Swapping side chains on a nanobody for a bacterial response regulator

The target is a response regulator from Bacteria, and the binder is a nanobody. Each chain is numbered sequentially as shown.

Target sequence: MAPKVLIVEDTPLNMELAKDILEVAGFEVLAAVDAAQCFAILADHRPDLILMDVQLPGKDGLQITRELRANPETQDLTIVAMTAYAMVEDERRIKEAGCDGYLTKPIQTRMLAKQVASLLNRKREGASRVPEQDGRAS

Starting nanobody: EVQLVESGGGLVQAGESLRLSCAASGSLSDVLRIGWYRQPPGKQREGVAAIMSSGSTNYAESVKGRFAISKANAKNTVYLQMNSLRPEDTAVYYCKVNLWESAYWGQGTQVTVSS

Predicted starting complex, target first:
């Protein structure tokens, strides 16, 4: 089962670059260019991780994140911001919106797949430590 | 690292109430959200209720009006008040805490609702 990543990005070059890198690395990729496409995809799919561009025209990525967190069907999705800005105030806004982490733009082509895999593993590792109290049955 | 311990589960009859507790052992200063989840027998784990760092709450449709999530900040404890219990609420209940770049689960507490 390939890990599934939803990329929300309005810039075609950034989208195609991220998509190409992740697909070569063995991820299944879903692509949305705006909030409407993002919500439409989530109606039919459950990604393991969302790469959410913060700076989208119209409804920005932090607002999309807040809406996803307010919806019980999507509130537990792993959401990782993509941002051109990594100042302390930007990190605070990303956390307050409910993101689980962030990646900086421009996309580092050598590192993207490793960064995504690391974020997936850290979320899964933390999530599985205690529910495996009954792991003696597995 | 945060350790979570659920308590308050047990066997009850339909229509009765239980209050689950989730006590955290570590600092929750960076907590993004806290939730209750359940795994019914032979089914996948599902979300039940969540409380955000803002204080906003959400609930699965199947429990709205019957369950209430709350927290006691001074005790690093989150509660799930479960009223009007039904046999389909039978499950292992887990709490989960989401932090920056990590998440932690409790070990679970069994709730069994007999008809």
């Amino acid at each position: 089962m390939a890990p599934k990543v939803l990329i929300v990005e309005d810039t075609p070059l950034n989208m195609e670059l991220a998509k190409d890198i992740l697909e070569v690395a063995g991820f299944e990729v879903l692509a949305a260019v705006d909030a409407a496409q993002c919500f439409a995809i989530l109606a039919d799919h459950r990604p393991d991780l969302i790469l959410m561009d913060v700076q989208l025209p119209g409804k920005d990525g932090l607002q999309i994140t807040r809406e996803l967190r307010a919806n019980p069907e999507t509130q537990d999705l792993t959401i990782v911001a993509m941002t051109a800005y990594a100042m302390v105030e930007d990190e605070r806004r990303i956390k307050e919106a409910g993101c689980d982490g962030y990646l900086t733009k421009p996309i580092q082509t050598r590192m993207l797949a490793k960064q995504v895999a690391s974020l997936l593993n850290r979320k899964r590792e933390g999530a599985s430590r205690v529910p495996e109290q009954d792991g003696r049955a597995s | 690292e945060v350790q979570l311990v659920e308590s308050g589960g047990g066997l009850v009859q339909a229509g009765e109430s239980l209050r689950l507790s989730c006590a955290a052992s570590g600092s929750l200063s960076d907590v993004l959200r806290i939730g209750w989840y359940r795994q019914p027998p032979g089914k996948q784990r599902e979300g039940v209720a969540a409380i955000m760092s803002s204080g906003s709450t959400n609930y699965a449709e199947s429990v709205k009006g019957r369950f209430a999530i709350s927290k006691a900040n001074a005790k690093n404890t989150v509660y799930l008040q479960m009223n009007s219990l039904r046999p389909e609420d039978t499950a292992v209940y887990y709490c989960k805490v989401n932090l920056w770049e990590s998440a932690y689960w409790g070990q679970g507490t069994q709730v069994t609702v007999s008809s």

The structures here are computed, and the reported effects on binding, however plausible, are predictions rather than measurements.

The first mutant carried two swaps in CDR3, E101→F and S102→A. In the starting design, E101 shared a backbone-to-backbone hydrogen bond with the target's D100 and lay against its L119, while the backbone of S102 hydrogen-bonded to the target's K123. Together the swaps were predicted to be neutral, so the starting design stayed the running best. F101 kept the backbone bond and L119 and added contact with the target's G101, but A102 had no steady contact. Small gains and losses may have offset each other.

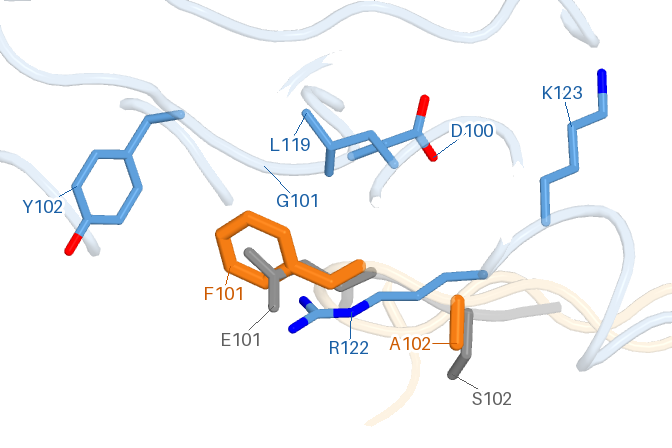
Close-up of E101→F and S102→A, with old side chains in gray, new ones in orange and target residues D100, G101, Y102, L119, R122 and K123 in blue. Only one of the repeated predictions is pictured each time, with dashes for its possible hydrogen bonds; some don't hold up in repeat predictions, and the text doesn't count them.

The next mutant paired L32→M in CDR1 with A103→R in CDR3. L32 rested on the target's K95, and A103 shared a backbone-to-backbone hydrogen bond with the target's A127. The pair was predicted to weaken binding greatly, and the starting design was kept. The model gave no reliable placement for this mutant, so there were no new contacts to read. A much larger, charged side chain at 103 may have fitted poorly, but the two swaps were not separated.

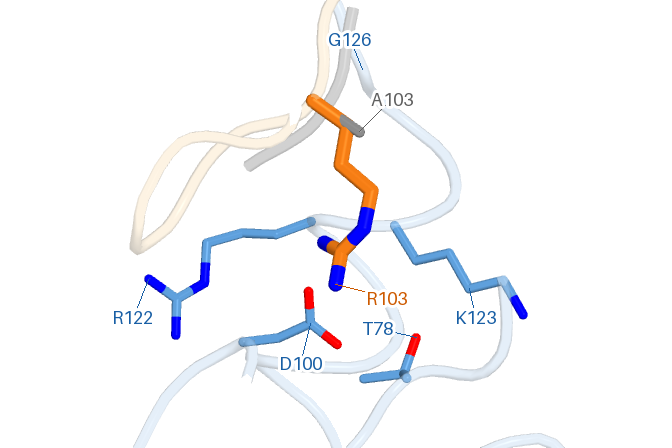
Close-up of A103→R, showing target residues T78, D100, R122, K123 and G126.

Two neighbors in CDR3 changed next: W100→F and E101→Y. W100 sat among the target's I94, K95, D100, G101 and Y102, and E101 had the contacts described above. This mutant had a predicted gain in binding and became the running best. F100 kept all of W100's contacts and added the target's E91. Y101 kept the backbone bond to D100 and the contact with L119, touched G101, and made a side-chain hydrogen bond to the backbone of the target's Y102. Tyrosine's mix of aromatic ring and polar hydroxyl may suit this spot, though the gain can't be divided between the swaps.

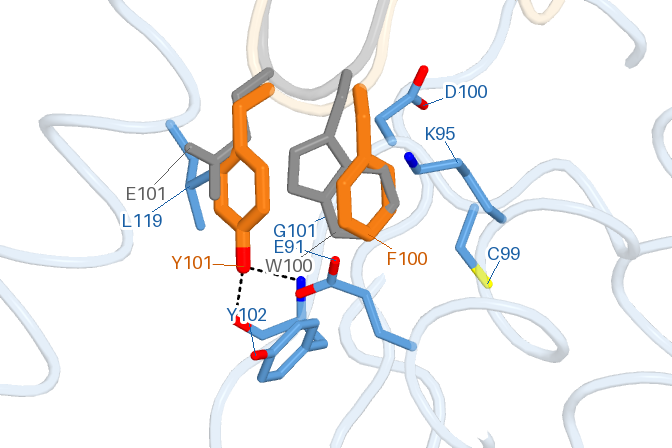
Close-up of W100→F and E101→Y, showing target residues E91, K95, C99, D100, G101, Y102 and L119.

R33→K, in CDR1, was tried alone. R33 formed a salt bridge with the target's D100, hydrogen-bonded through its side chain to the backbone of the target's Q75, and lay along the target's R69 despite the matching charge. The swap was predicted to be strongly deleterious and was dropped. No trustworthy pose came with it. Since lysine keeps the positive charge, charge alone probably wasn't enough; arginine's larger, flat group can make more hydrogen bonds.

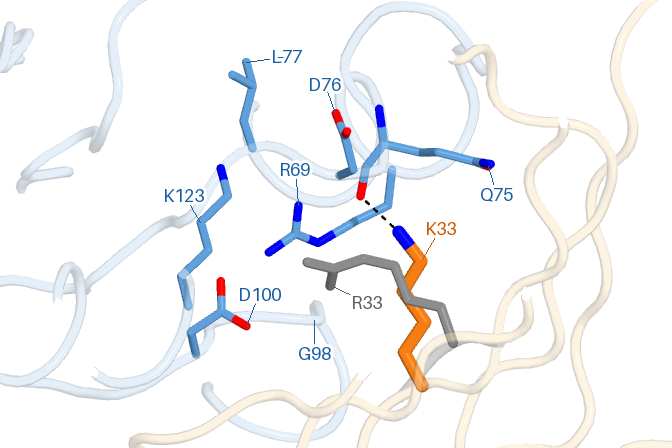
Close-up of R33→K, showing target residues R69, Q75, D76, L77, G98, D100 and K123.

In CDR2, N58→F replaced a small polar residue that rested against the target's Q75. A plain loss in binding was predicted, and N58 stayed. F58 moved its contacts to the target's A70 and P72. Those are reasonable partners for a greasy ring, so the contacts don't explain the loss.

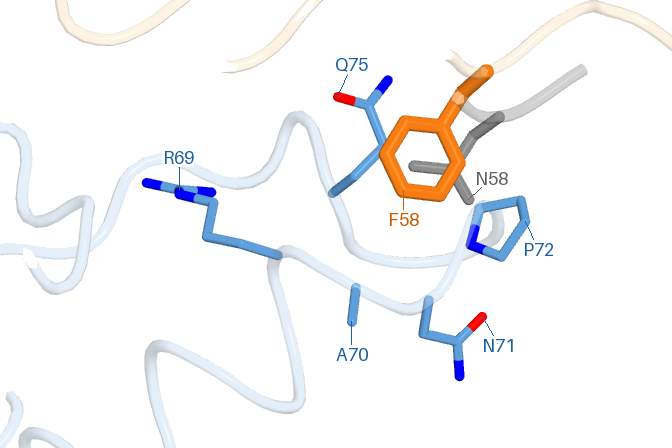
Close-up of N58→F, showing target residues R69, A70, N71, P72 and Q75.

N98→Y returned to CDR3, where N98 had only marginal contact with the target's D76 and D100. This swap was predicted to strengthen binding, and Y98 was carried forward in the new running best. Y98 hydrogen-bonded to D76, and the binder's A50 now touched the target's Q75. The longer side chain, with its hydroxyl, probably reached an acidic partner that asparagine had only grazed.

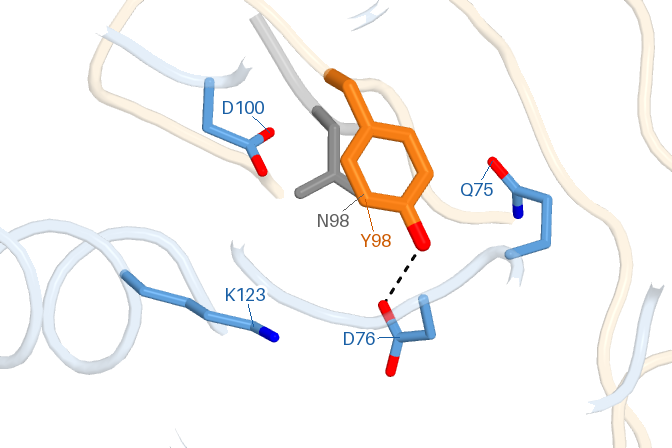
Close-up of N98→Y, showing target residues Q75, D76, D100 and K123.

The next mutant combined R33→F with Y104→N in CDR3. R33 still held its salt bridge to the target's D100 and its place along R69, with hydrogen bonds to Q75 and to the backbone of Q75 and G98. Y104 made only slight contact with the target's G126. The pair was predicted to weaken binding severely, and the running best was unchanged. The modelled pose was too uncertain to interpret. Phenylalanine can neither pair with D100 nor form those hydrogen bonds, which is a likely part of the problem, but the share owed to Y104→N is unknown.

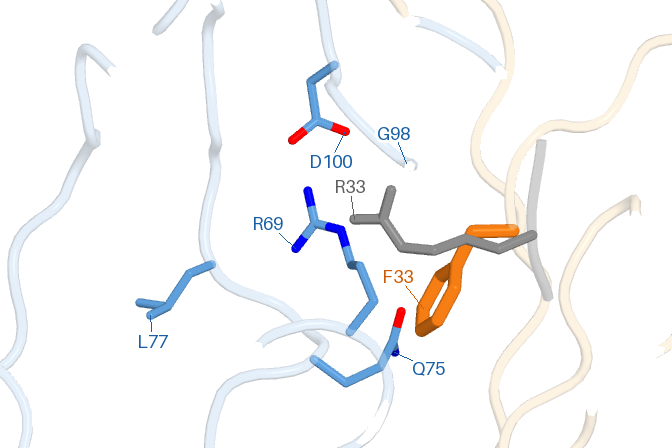
Close-up of R33→F, with the mutant laid onto the earlier design's pose, showing target residues R69, Q75, L77, G98 and D100.

M52→L in CDR2 was then joined with Y104→H. M52 lay against the target's R69, and Y104 had the same slight contact with G126. The result was a predicted loss, so both original residues remained. L52 still lay against R69, while H104 shifted its faint contact to the target's R129. Nothing in these contacts clearly accounts for the drop.

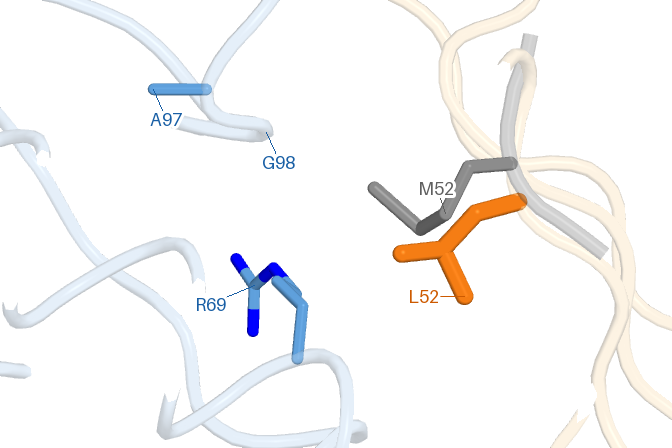
Close-up of M52→L, showing target residues R69, A97 and G98.

Another pair followed: R33→H and A103→R. R33 had the same network as before, and A103 was in light contact with the target's K123, G126 and A127. Together they were predicted to be deleterious, and neither was kept. H33 retained only the contact with R69. R103 found new salt bridges with the target's D76 and D100 and hydrogen bonds to the backbone of D76 and L77, but it also sat near the like-charged R69. The whole pose shifted, and A50 lost Q75. The new charge pairs apparently didn't make up for what was lost.

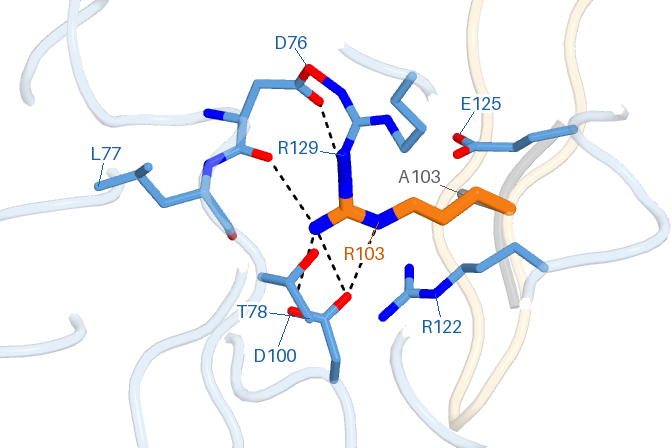
Close-up of A103→R, showing target residues D76, L77, T78, D100, R122, E125 and R129.

N58→F was tried again, this time alongside L32→Q and with Y98 already in place. L32 rested on the target's K95; N58 lay against A70 and P72, with a side-chain hydrogen bond to the backbone of R69. The pair was predicted to be beneficial and became the running best. Q32 still touched K95, and F58 lay against A70. A polar side chain may sit more easily beside a lysine than leucine does, but the pairing leaves the source of the gain open.

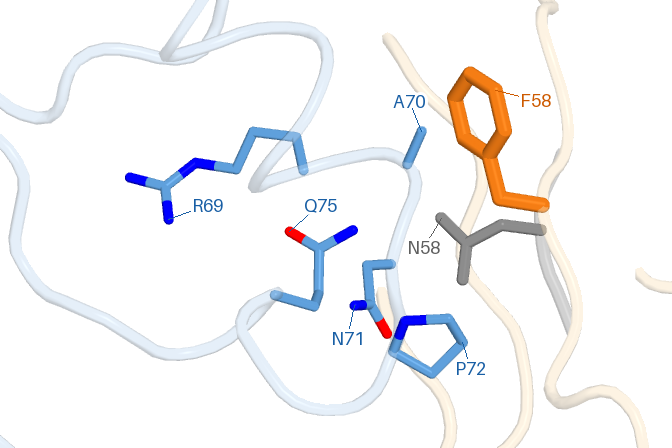
Close-up of N58→F, showing target residues R69, A70, N71, P72 and Q75.

Y98→N put the original asparagine back into this new background, removing the tyrosine that hydrogen-bonded to the target's D76. A large loss in binding was predicted, and Y98 stayed. The mutant had no dependable pose. Losing the bond to D76 is a plausible cause, in keeping with the earlier swap in the other direction.

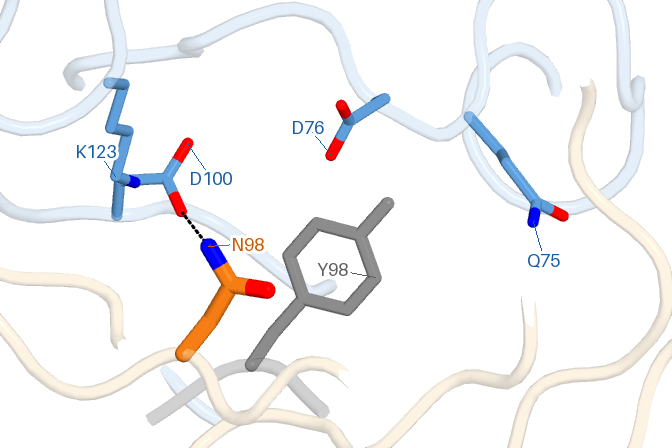
Close-up of Y98→N, showing target residues Q75, D76, D100 and K123.

K96→P changed another CDR3 residue facing D76, with which K96 formed a salt bridge. It was predicted to weaken binding greatly, and K96 was retained. Again the complex could not be placed with confidence. Proline has no charge to offer D76, and its rigid ring may also have disturbed the loop.

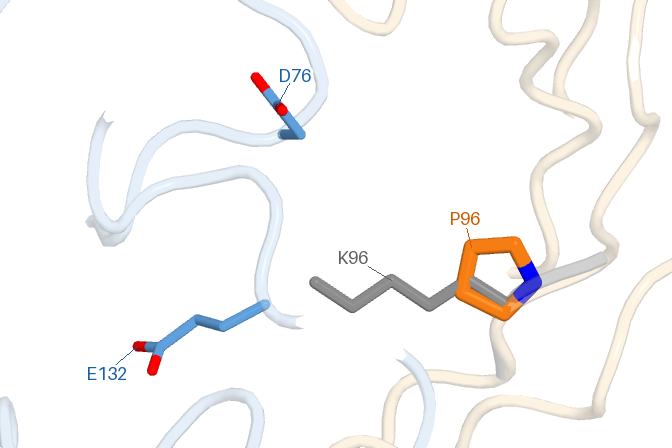
Close-up of K96→P, showing target residues D76 and E132.

Y98→N then reappeared, paired with Y101→L. Y98 bonded to D76; Y101 held its backbone bond to D100 and its side-chain bond to the backbone of Y102, and lay against the target's G101, L119 and R122. The mutant was predicted to be strongly deleterious and was set aside, with no reliable pose to examine. Leucine lacks the hydroxyl needed for the bond to Y102, but Y98→N alone had already been predicted to do great harm, so this result says little about position 101.

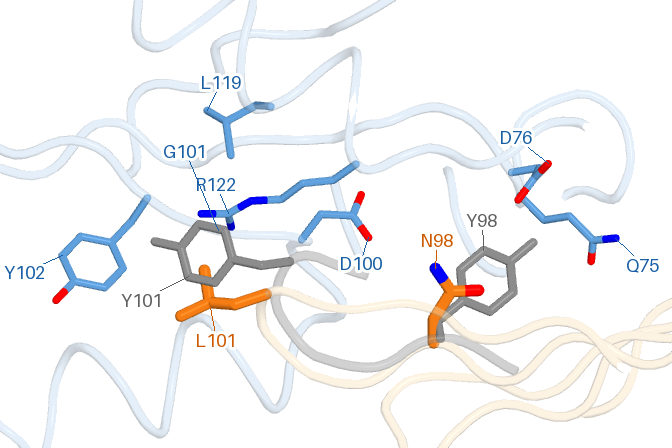
Close-up of Y101→L and Y98→N, showing target residues Q75, D76, D100, G101, Y102, L119 and R122.

Y101→K tested that position by itself, against the same set of contacts. It was predicted to cause a large loss, and Y101 remained. The only contact listed for K101 was its closeness to the target's R122. Two positive charges repel, and the aromatic ring was gone, so both probably counted against it.

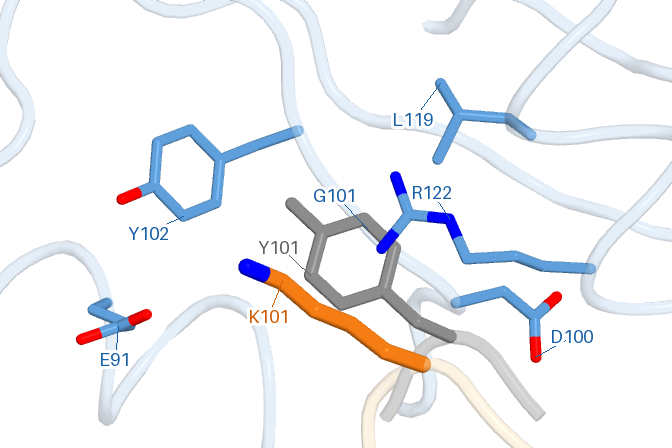
Close-up of Y101→K, showing target residues E91, D100, G101, Y102, L119 and R122.

M52→Q was combined with F100→D. M52 lay against the target's R69, and the binder's F100 sat among the target's E91, I94, K95, D100, G101 and Y102. Binding was predicted to weaken severely, and the running best stood. The pose was not reliable. An acid at binder position 100 would give up the aromatic ring and face the target's own acids, E91 and D100, though the part played by M52→Q can't be separated.

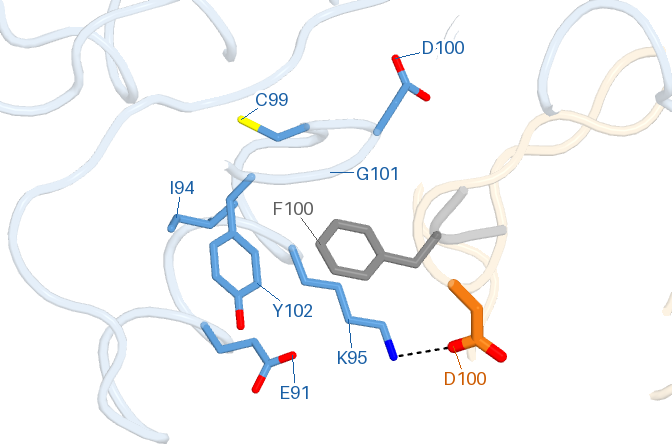
Close-up of F100→D, showing target residues E91, I94, K95, C99, D100, G101 and Y102.

That leaves the mutant with Q32, F58, Y98, F100 and Y101 as the overall best, with a large predicted gain over the starting design and a moderately confident modelled interface.

Final nanobody: EVQLVESGGGLVQAGESLRLSCAASGSLSDVQRIGWYRQPPGKQREGVAAIMSSGSTFYAESVKGRFAISKANAKNTVYLQMNSLRPEDTAVYYCKVYLFYSAYWGQGTQVTVSS

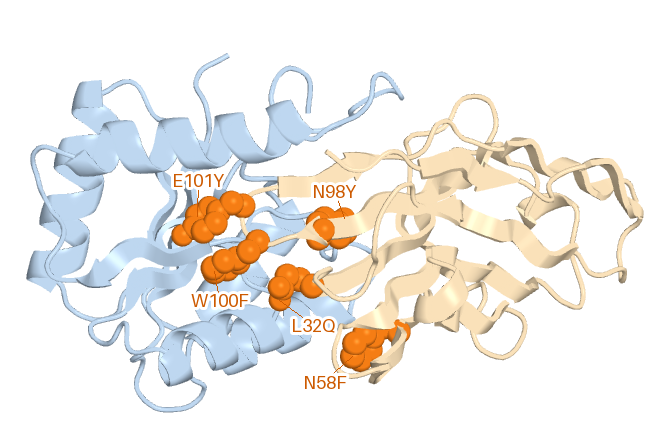
The whole final complex, with the target in pale blue, the binder in pale orange and the side chains that differ from the start as orange spheres.

What does this target seem to want from a binder? The predictions favor a CDR3 that combines aromatic rings with well-placed polar groups. Position 100 calls for a flat aromatic to sit among I94, K95, G101 and Y102; an acid there looks risky. Position 101 favors tyrosine, which reaches L119 and the backbone of Y102, while a positive charge near R122 is best avoided. The acidic D76 rewards partners on the binder: K96 for its charge and Y98 for its hydrogen bond.

In CDR1, R33 is best left alone. Lysine failed there by itself in the predictions, and phenylalanine and histidine did so in company. Other lessons are less certain. F58 was favored only alongside Q32 and Y98, and was predicted to hurt when tried earlier without them. Arginine at 103 and changes at M52 appeared only in losing pairs, so caution is sensible at both, but neither has been shown to be at fault.